Biochemist: The target is a bacterial DUF4258 domain-containing protein, possibly one domain of it: MSDVPGHLRASDAKKRIRCIQKDGWVLFSRHAEDEMRKDELSLRDVENVLRGGVVREPEWENGSWRYHVETSKIRVVIAFRDENTLVVVTAMRRNR

The starting design is an 89-residue minibinder: MTINEHIDRFKKAFLDAANGGDPLSKMPGDPNDIFVQFVRSFISRMERKFSPETVAKLMAAYEKVMASGLTDPEELGKLFKEEAKKAVN

Structure prediction before any mutation:
């Protein structure tokens, strides 16, 4: 277990996301669920983005490292709770 | 890994999250909401590893726990482990 979860380069974050989807825990904050309802995004939509989207370098926001994971249509923002758990902080359709 | 080991790992992970109060987490503090989210994630993983019949038994155990009216994380985790293991064994 790490002493500062979630401060990873994008390539390492992508690997951790893959591992968590396979053998870990993907959780959703209340804010993320509210935003998903507004934008009509399903759990499957978010899971697909996490599997196949582009992972950006981390940004420090609201006291934790956040990772934007994006496709052309959807942005998912996550934080790692520990090496086996991630929390979807928000998810939204992109305006292009 | 056996289904019983997966159930044990579920309980540990849920309780760690419910009791830890991790300052980096954005999860609500309500134990029932946390329990529901962990079960959802658990069931999704079990669907990929075990038969539909086994997953249905896990869902039945979850439904019993939700019907119990329990709110304390230790009680939620204990009852789910007991019901899930009983159902799959």
């Amino acid at each position: 277990m790490s002493d500062v979860p979630g401060h990873l380069r994008a390539s390492d974050a992508k690997k951790r996301i893959r591992c968590i989807q396979k053998d870990g825990w993907v959780l959703f904050s209340r804010h993320a669920e509210d935003e998903m309802r507004k934008d009509e995004l399903s759990l499957r939509d978010v899971e697909n983005v996490l599997r196949g989207g582009v992972v950006r370098e981390p940004e420090w926001e609201n006291g934790s490292w956040r990772y934007h994971v994006e496709t052309s249509k959807i942005r998912v923002v996550i934080a790692f709770r520990d090496e086996n758990t991630l929390v979807v902080v928000t998810a939204m359709r992109r305006n292009r | 890994m056996t289904i019983n080991e997966h159930i044990d790992r579920f309980k540990k992970a849920f309780l760690d999250a419910a009791n830890g109060g991790d300052p980096l987490s954005k999860m609500p503090g309500d134990p029932n909401d946390i329990f529901v989210q962990f079960v959802r994630s658990f069931i999704s993983r079990m669907e990929r590893k075990f038969s539909p019949e086994t997953v249905a038994k896990l869902m039945a155990a979850y439904e019993k726990v939700m019907a119990s009216g329990l709110t304390d994380p230790e009680e939620l985790g204990k009852l789910f482990k007991e019901e899930a293991k009983k159902a799959v064994n």

What does the site look like?

Structural biologist: The target offers a strand carrying W25, V26, L27 and F28, with both hydrophobic side chains and backbone groups available. Around it lie charged residues, including D23, R30, E33, E47 and R81. The binder faces this surface with its first three helices. Every structure and binding outcome here is computed from a model of the interface, not measured.

Biochemist: The first variant is Q37N. In helix 3, the binder's Q37 rests against target F28 and hydrogen-bonds to its backbone. What does shortening it do?

Structural biologist: Predicted binding is much stronger. N37 keeps the hydrogen bond and packs against target L27, although binder A17 loses a backbone hydrogen bond to target R81 and binder M27 leaves target V87. With one less methylene, the amide probably meets the strand at a more comfortable distance. This becomes the baseline.

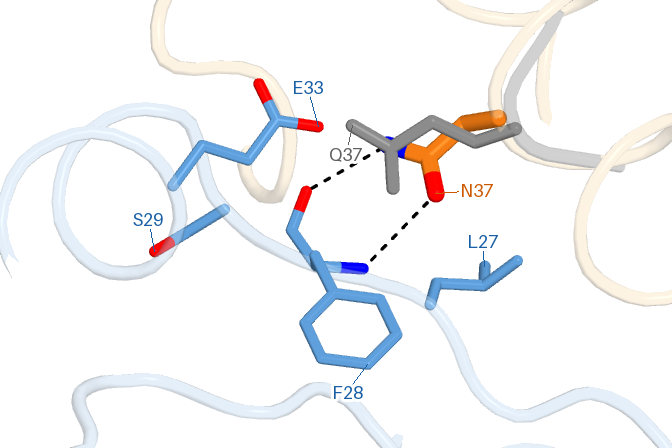
Q37N, with the old side chain in gray, the new one in orange, and target L27, F28, S29 and E33 in blue. Throughout, dashed lines are the polar contacts of just the one model drawn; a bond that most other predictions lack is treated as absent in the text.

Biochemist: What about N37L, replacing the amide that contacts target L27 and the F28 backbone?

Structural biologist: That makes predicted binding far weaker, and the binder cannot be placed reliably on the target. Leucine is similar in size, but its side chain cannot hydrogen-bond, so it may cover a polar backbone group without satisfying it. N37 stays.

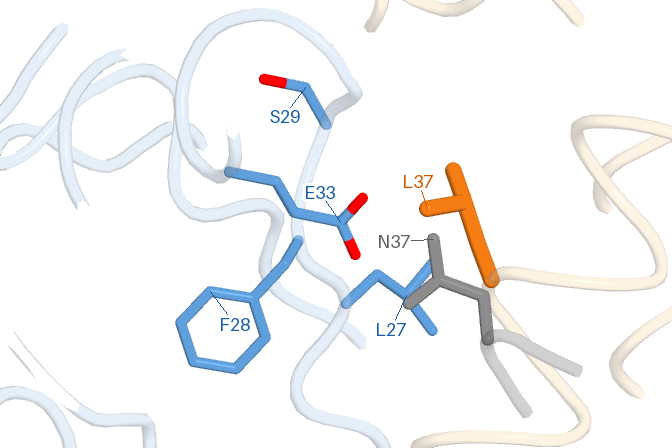
N37L beside target L27, F28, S29 and E33.

Biochemist: In helix 1, binder R9 hydrogen-bonds to the backbone of target D23. How does R9K fare?

Structural biologist: Predicted binding is about the same. Lysine only grazes target D23 and W25, suggesting that the arginine's hydrogen bond contributes little. The baseline keeps R9.

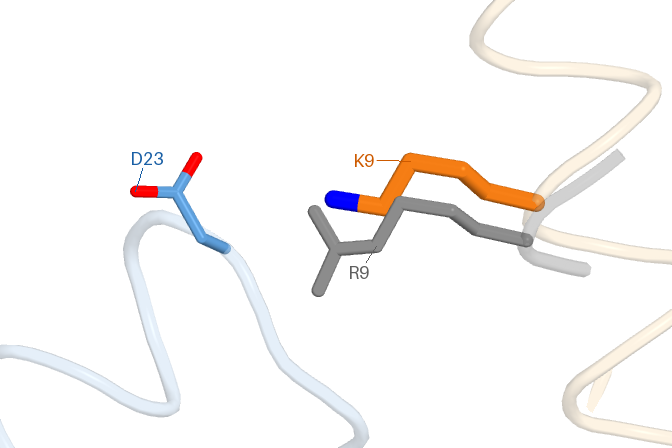
R9K near target D23.

Biochemist: S44H changes a helix 3 serine that hydrogen-bonds to target E47. What happens?

Structural biologist: Binding is predicted to be weaker. Histidine keeps that bond and also packs against target E47, while binder A17, G21 and P23 gain contacts with target R81. However, the salt bridge from binder D33 to target R30 disappears. The larger ring may alter how the helix sits, and it is not kept.

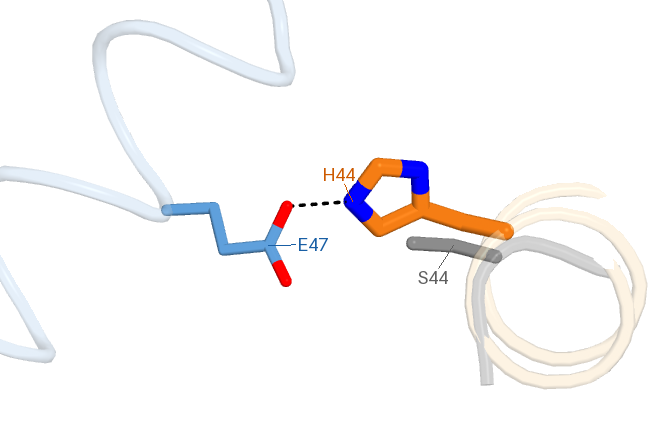
S44H beside target E47.

Biochemist: And S44K, offering target E47 a positive charge in place of the serine's hydrogen bond?

Structural biologist: Predicted binding is weaker here too. Lysine hardly contacts target E47 and forms no steady salt bridge. Both results suggest that a short polar side chain suits this spacing, so S44 remains.

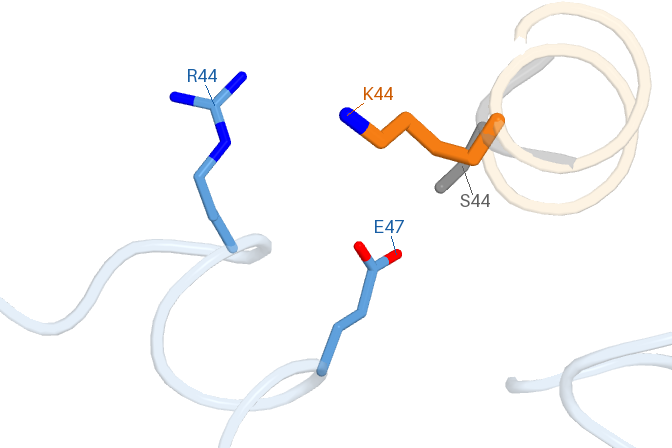
S44K with target R44 and E47.

Biochemist: Binder H6, in helix 1, has no lasting contact with the target. What does H6Y give?

Structural biologist: Weaker predicted binding. Tyrosine makes no lasting contact either. Elsewhere, binder R45 loses its packing on target W25 and binder K49 its salt bridge to target D23, while binder A17 regains its backbone bond to target R81. The effect seems indirect, and the contacts don't reveal its cause. H6 stays.

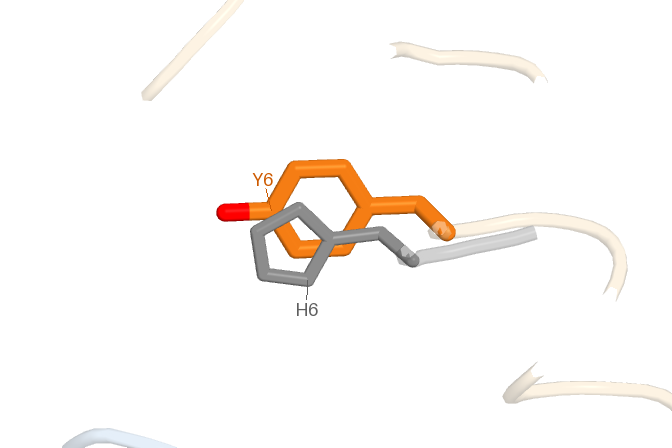
H6Y, with no target residue close enough to be drawn.

Biochemist: E82K reverses a charge in helix 5, where the glutamate doesn't engage the target. Does it matter?

Structural biologist: Predicted binding is essentially unchanged. Lysine finds no partner on the target either, presumably because the position is too distant. The change is not carried forward.

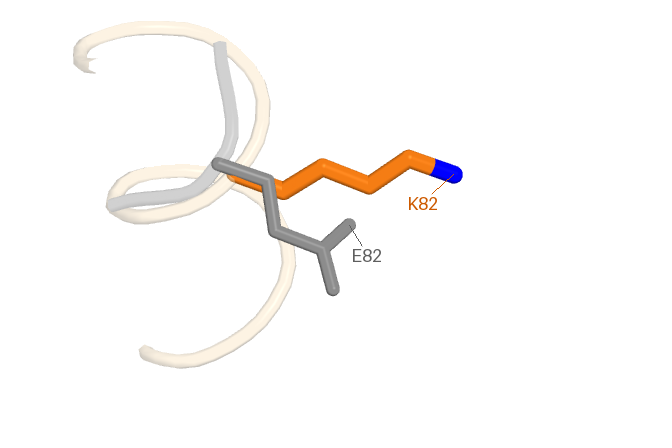
E82K, with no target residue within drawing range.

Biochemist: Binder F42, in helix 3, lies against target W25. What about F42M?

Structural biologist: The prediction is for similar binding. Methionine only brushes the tryptophan. Binder F10, A13, F38 and R45 also contact that ring, which may cushion the loss. The baseline retains F42.

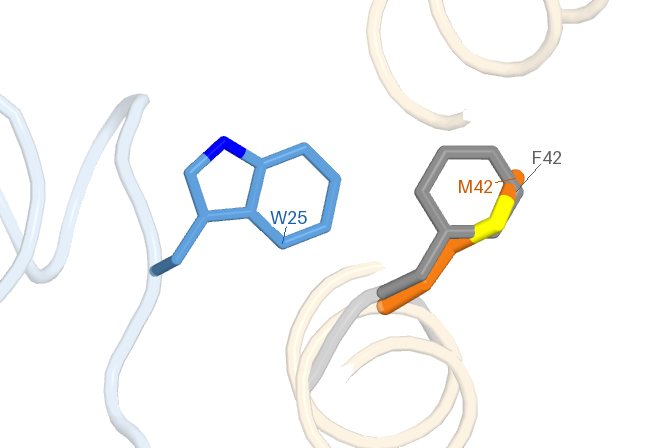
F42M next to target W25.

Biochemist: F10W enlarges the helix 1 ring that touches the same target W25. What follows?

Structural biologist: There is no real change in predicted binding. The new tryptophan packs against target W25 as the phenylalanine does, so its extra surface apparently adds nothing useful. F10 stays.

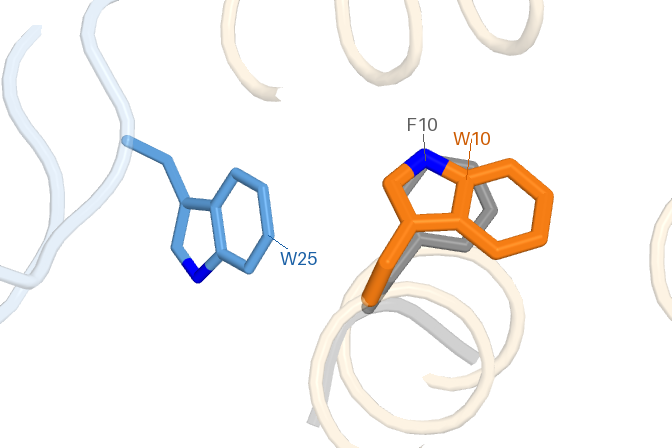
F10W next to target W25.

Biochemist: N37S puts a hydroxyl where the asparagine meets target L27 and the F28 backbone. How does that compare?

Structural biologist: Predicted binding is far weaker. Serine keeps both contacts, but the binder shifts. Its D22 loses packing and a salt bridge with target R81, and its R45 comes off target W25, while other contacts form with target Q21, R81 and V87. The shorter side chain may reach the strand only by pulling the binder out of position. N37 is retained.

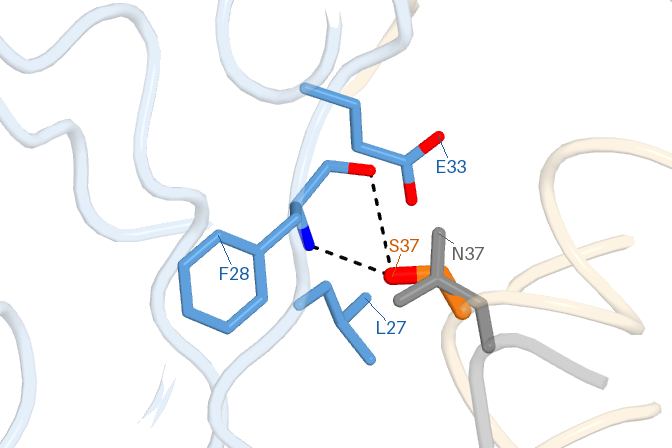
N37S with target L27, F28 and E33.

Biochemist: Binder A17, in helix 1, only skims target R81. What does A17V do?

Structural biologist: It gives stronger predicted binding. Valine packs against target R81, and the neighboring binder D16 gains a backbone hydrogen bond and a salt bridge to that arginine, though it also nears the like charge of target D82. The added methyl groups probably support the arginine's long side chain where polar partners can reach it. A17V joins Q37N in the baseline.

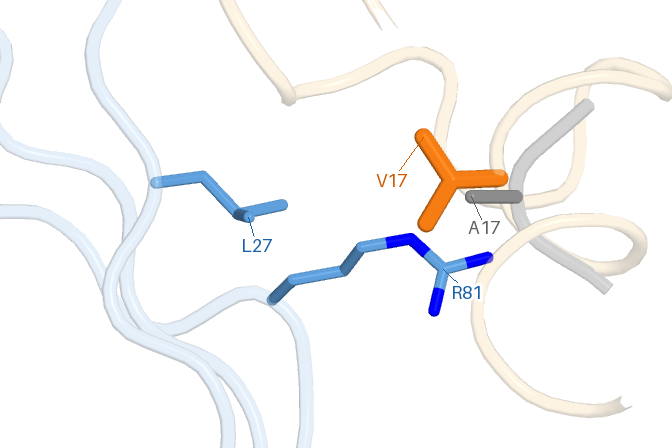
A17V with target L27 and R81.

Biochemist: In this baseline, binder N37 touches target L27 and F28 and still bonds to the F28 backbone. What about N37H?

Structural biologist: Binding is predicted to be much weaker, and no dependable arrangement of the complex emerges. Histidine can hydrogen-bond, but its ring probably has the wrong bulk and geometry. With glutamine, leucine and serine also well behind, the position seems to need both asparagine's length and its amide. N37 stays.

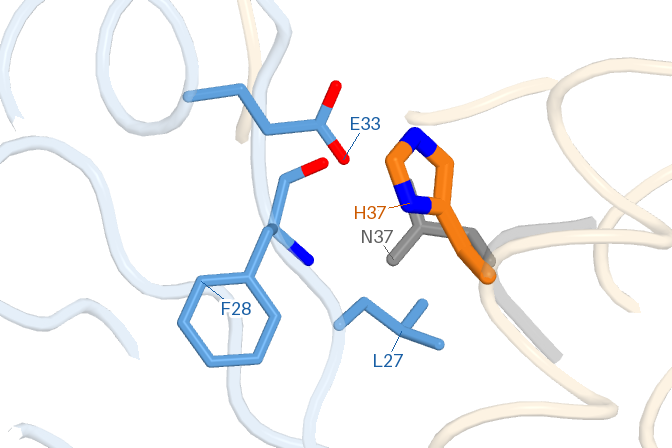
N37H beside target L27, F28 and E33.

Biochemist: P28L changes a helix 2 proline that makes only glancing contact with target F28 and R30. What is the result?

Structural biologist: Predicted binding is stronger. Leucine packs against target L27, while binder M27 leaves that residue and forms a backbone-to-backbone hydrogen bond with target R30. Binder L24 and S25 gain contacts with target R81 as binder G21 loses its own, and binder K26 no longer sits near the like-charged target R66. Leucine's hydrophobic surface and release from proline's backbone constraint may both contribute. The baseline is now A17V/P28L/Q37N.

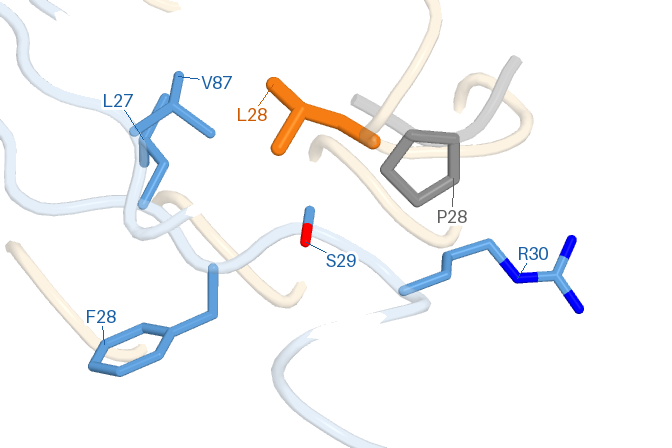
P28L among target L27, F28, S29, R30 and V87.

Biochemist: Binder F38, in helix 3, sits against target W25 and L27. How does F38W fare?

Structural biologist: Its predicted binding is far weaker. Tryptophan touches the same residues, but binder N37 loses its packing on target F28 and binder S44 its hydrogen bond to target E47. Binder R48 does move clear of the like-charged target R51. The larger ring plausibly wedges helix 3 away from the target, and F38 is kept.

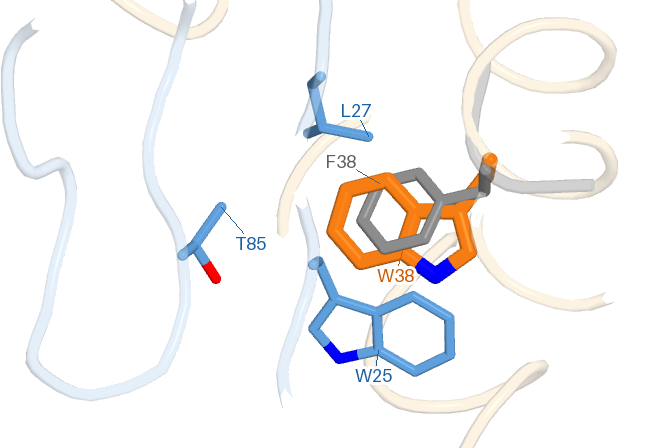
F38W with target W25, L27 and T85.

Biochemist: D33A removes the helix 3 aspartate that forms a salt bridge with target R30. What happens?

Structural biologist: Predicted binding holds about level. Alanine has no steady contact, so the bridge seems dispensable, perhaps because water competes well for those charges. That also makes its loss an unlikely sole explanation for the S44H result. D33 remains.

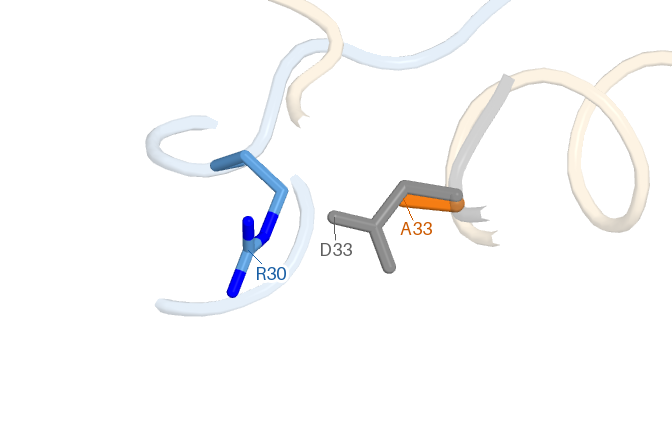
D33A near target R30.

Biochemist: In helix 2, binder L24 packs against target A79 and R81. And with L24F?

Structural biologist: Binding is predicted to be much the same. Phenylalanine keeps those contacts and adds target F80 and V87, but binder S25 loses its hydrogen bond to target R81. The gain and loss may cancel, and L24 stays.

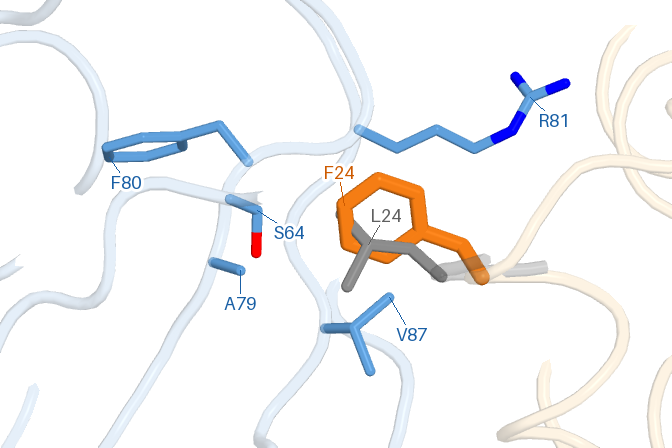
L24F among target S64, A79, F80, R81 and V87.

Biochemist: K49N replaces the helix 3 lysine that forms a salt bridge with target D23. What does that do?

Structural biologist: It makes little difference to predicted binding. Asparagine has no persistent target contact. Binder R9 picks up a hydrogen bond to the backbone of target D23, and binder R48 moves away from target R51. Either these compensate or the bridge is worth little. K49 is retained.

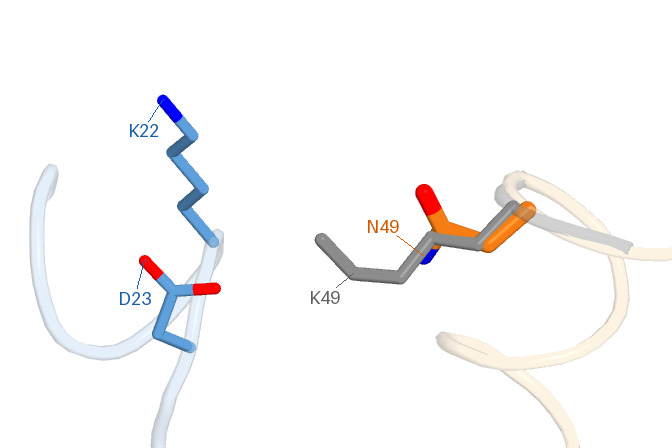
K49N near target K22 and D23.

Biochemist: The binder's own E47, in helix 3, lightly touches target R44. What about E47Y?

Structural biologist: Predicted binding is again comparable. Tyrosine settles on nothing in the target, though the bond from binder R9 to the target D23 backbone appears here too. The position probably faces mostly solvent, and the change is not kept.

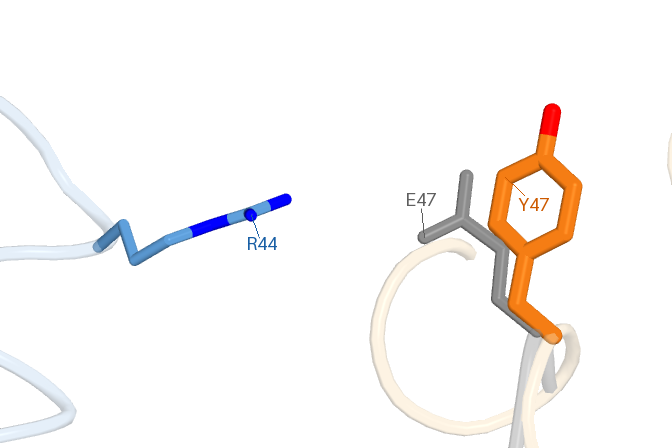
E47Y near target R44.

Biochemist: Which design ranks best overall?

Structural biologist: A17V/P28L/Q37N, which has a confidently modelled interface and far stronger predicted binding than the start. Its sequence is: MTINEHIDRFKKAFLDVANGGDPLSKMLGDPNDIFVNFVRSFISRMERKFSPETVAKLMAAYEKVMASGLTDPEELGKLFKEEAKKAVN

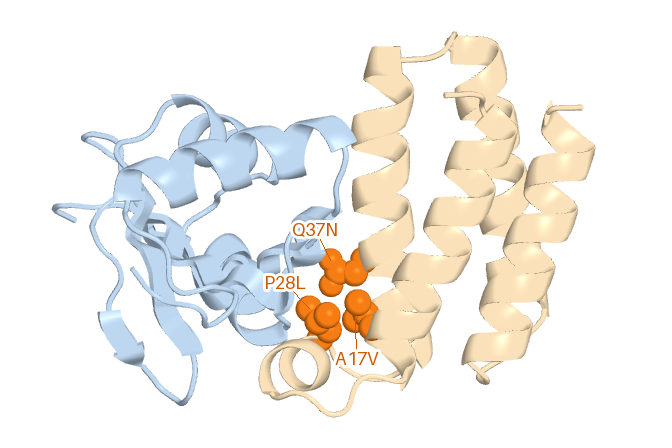
The whole final complex, with the target in pale blue, the binder in pale orange, and the side chains changed by A17V/P28L/Q37N as orange spheres.

Biochemist: So what does this target want from a binder?

Structural biologist: The predictions favor a close fit between binder helix 3 and the target strand from W25 to F28. That means asparagine at binder position 37, bonding to the target F28 backbone, and phenylalanine at 38, against target W25 and L27. Serine is preferred at 44, facing target E47. They also favor aliphatic side chains on the neighboring helices: valine at 17 against target R81, and leucine at 28 against target L27. Binder S41, R45 and R48 add hydrogen bonds to the target backbone, and binder R40 pairs with target E33, but no variant tests these.

The predictions disfavor glutamine, leucine, serine or histidine at binder position 37, tryptophan at 38, histidine or lysine at 44, and tyrosine at 6, even though that residue has no steady target contact. They tolerate the changes tried at 9, 10, 24, 33, 42, 47, 49 and 82, including the loss of single salt bridges. What they favor most is the length, shape and hydrogen bonding that let a side chain fit against the target's strand.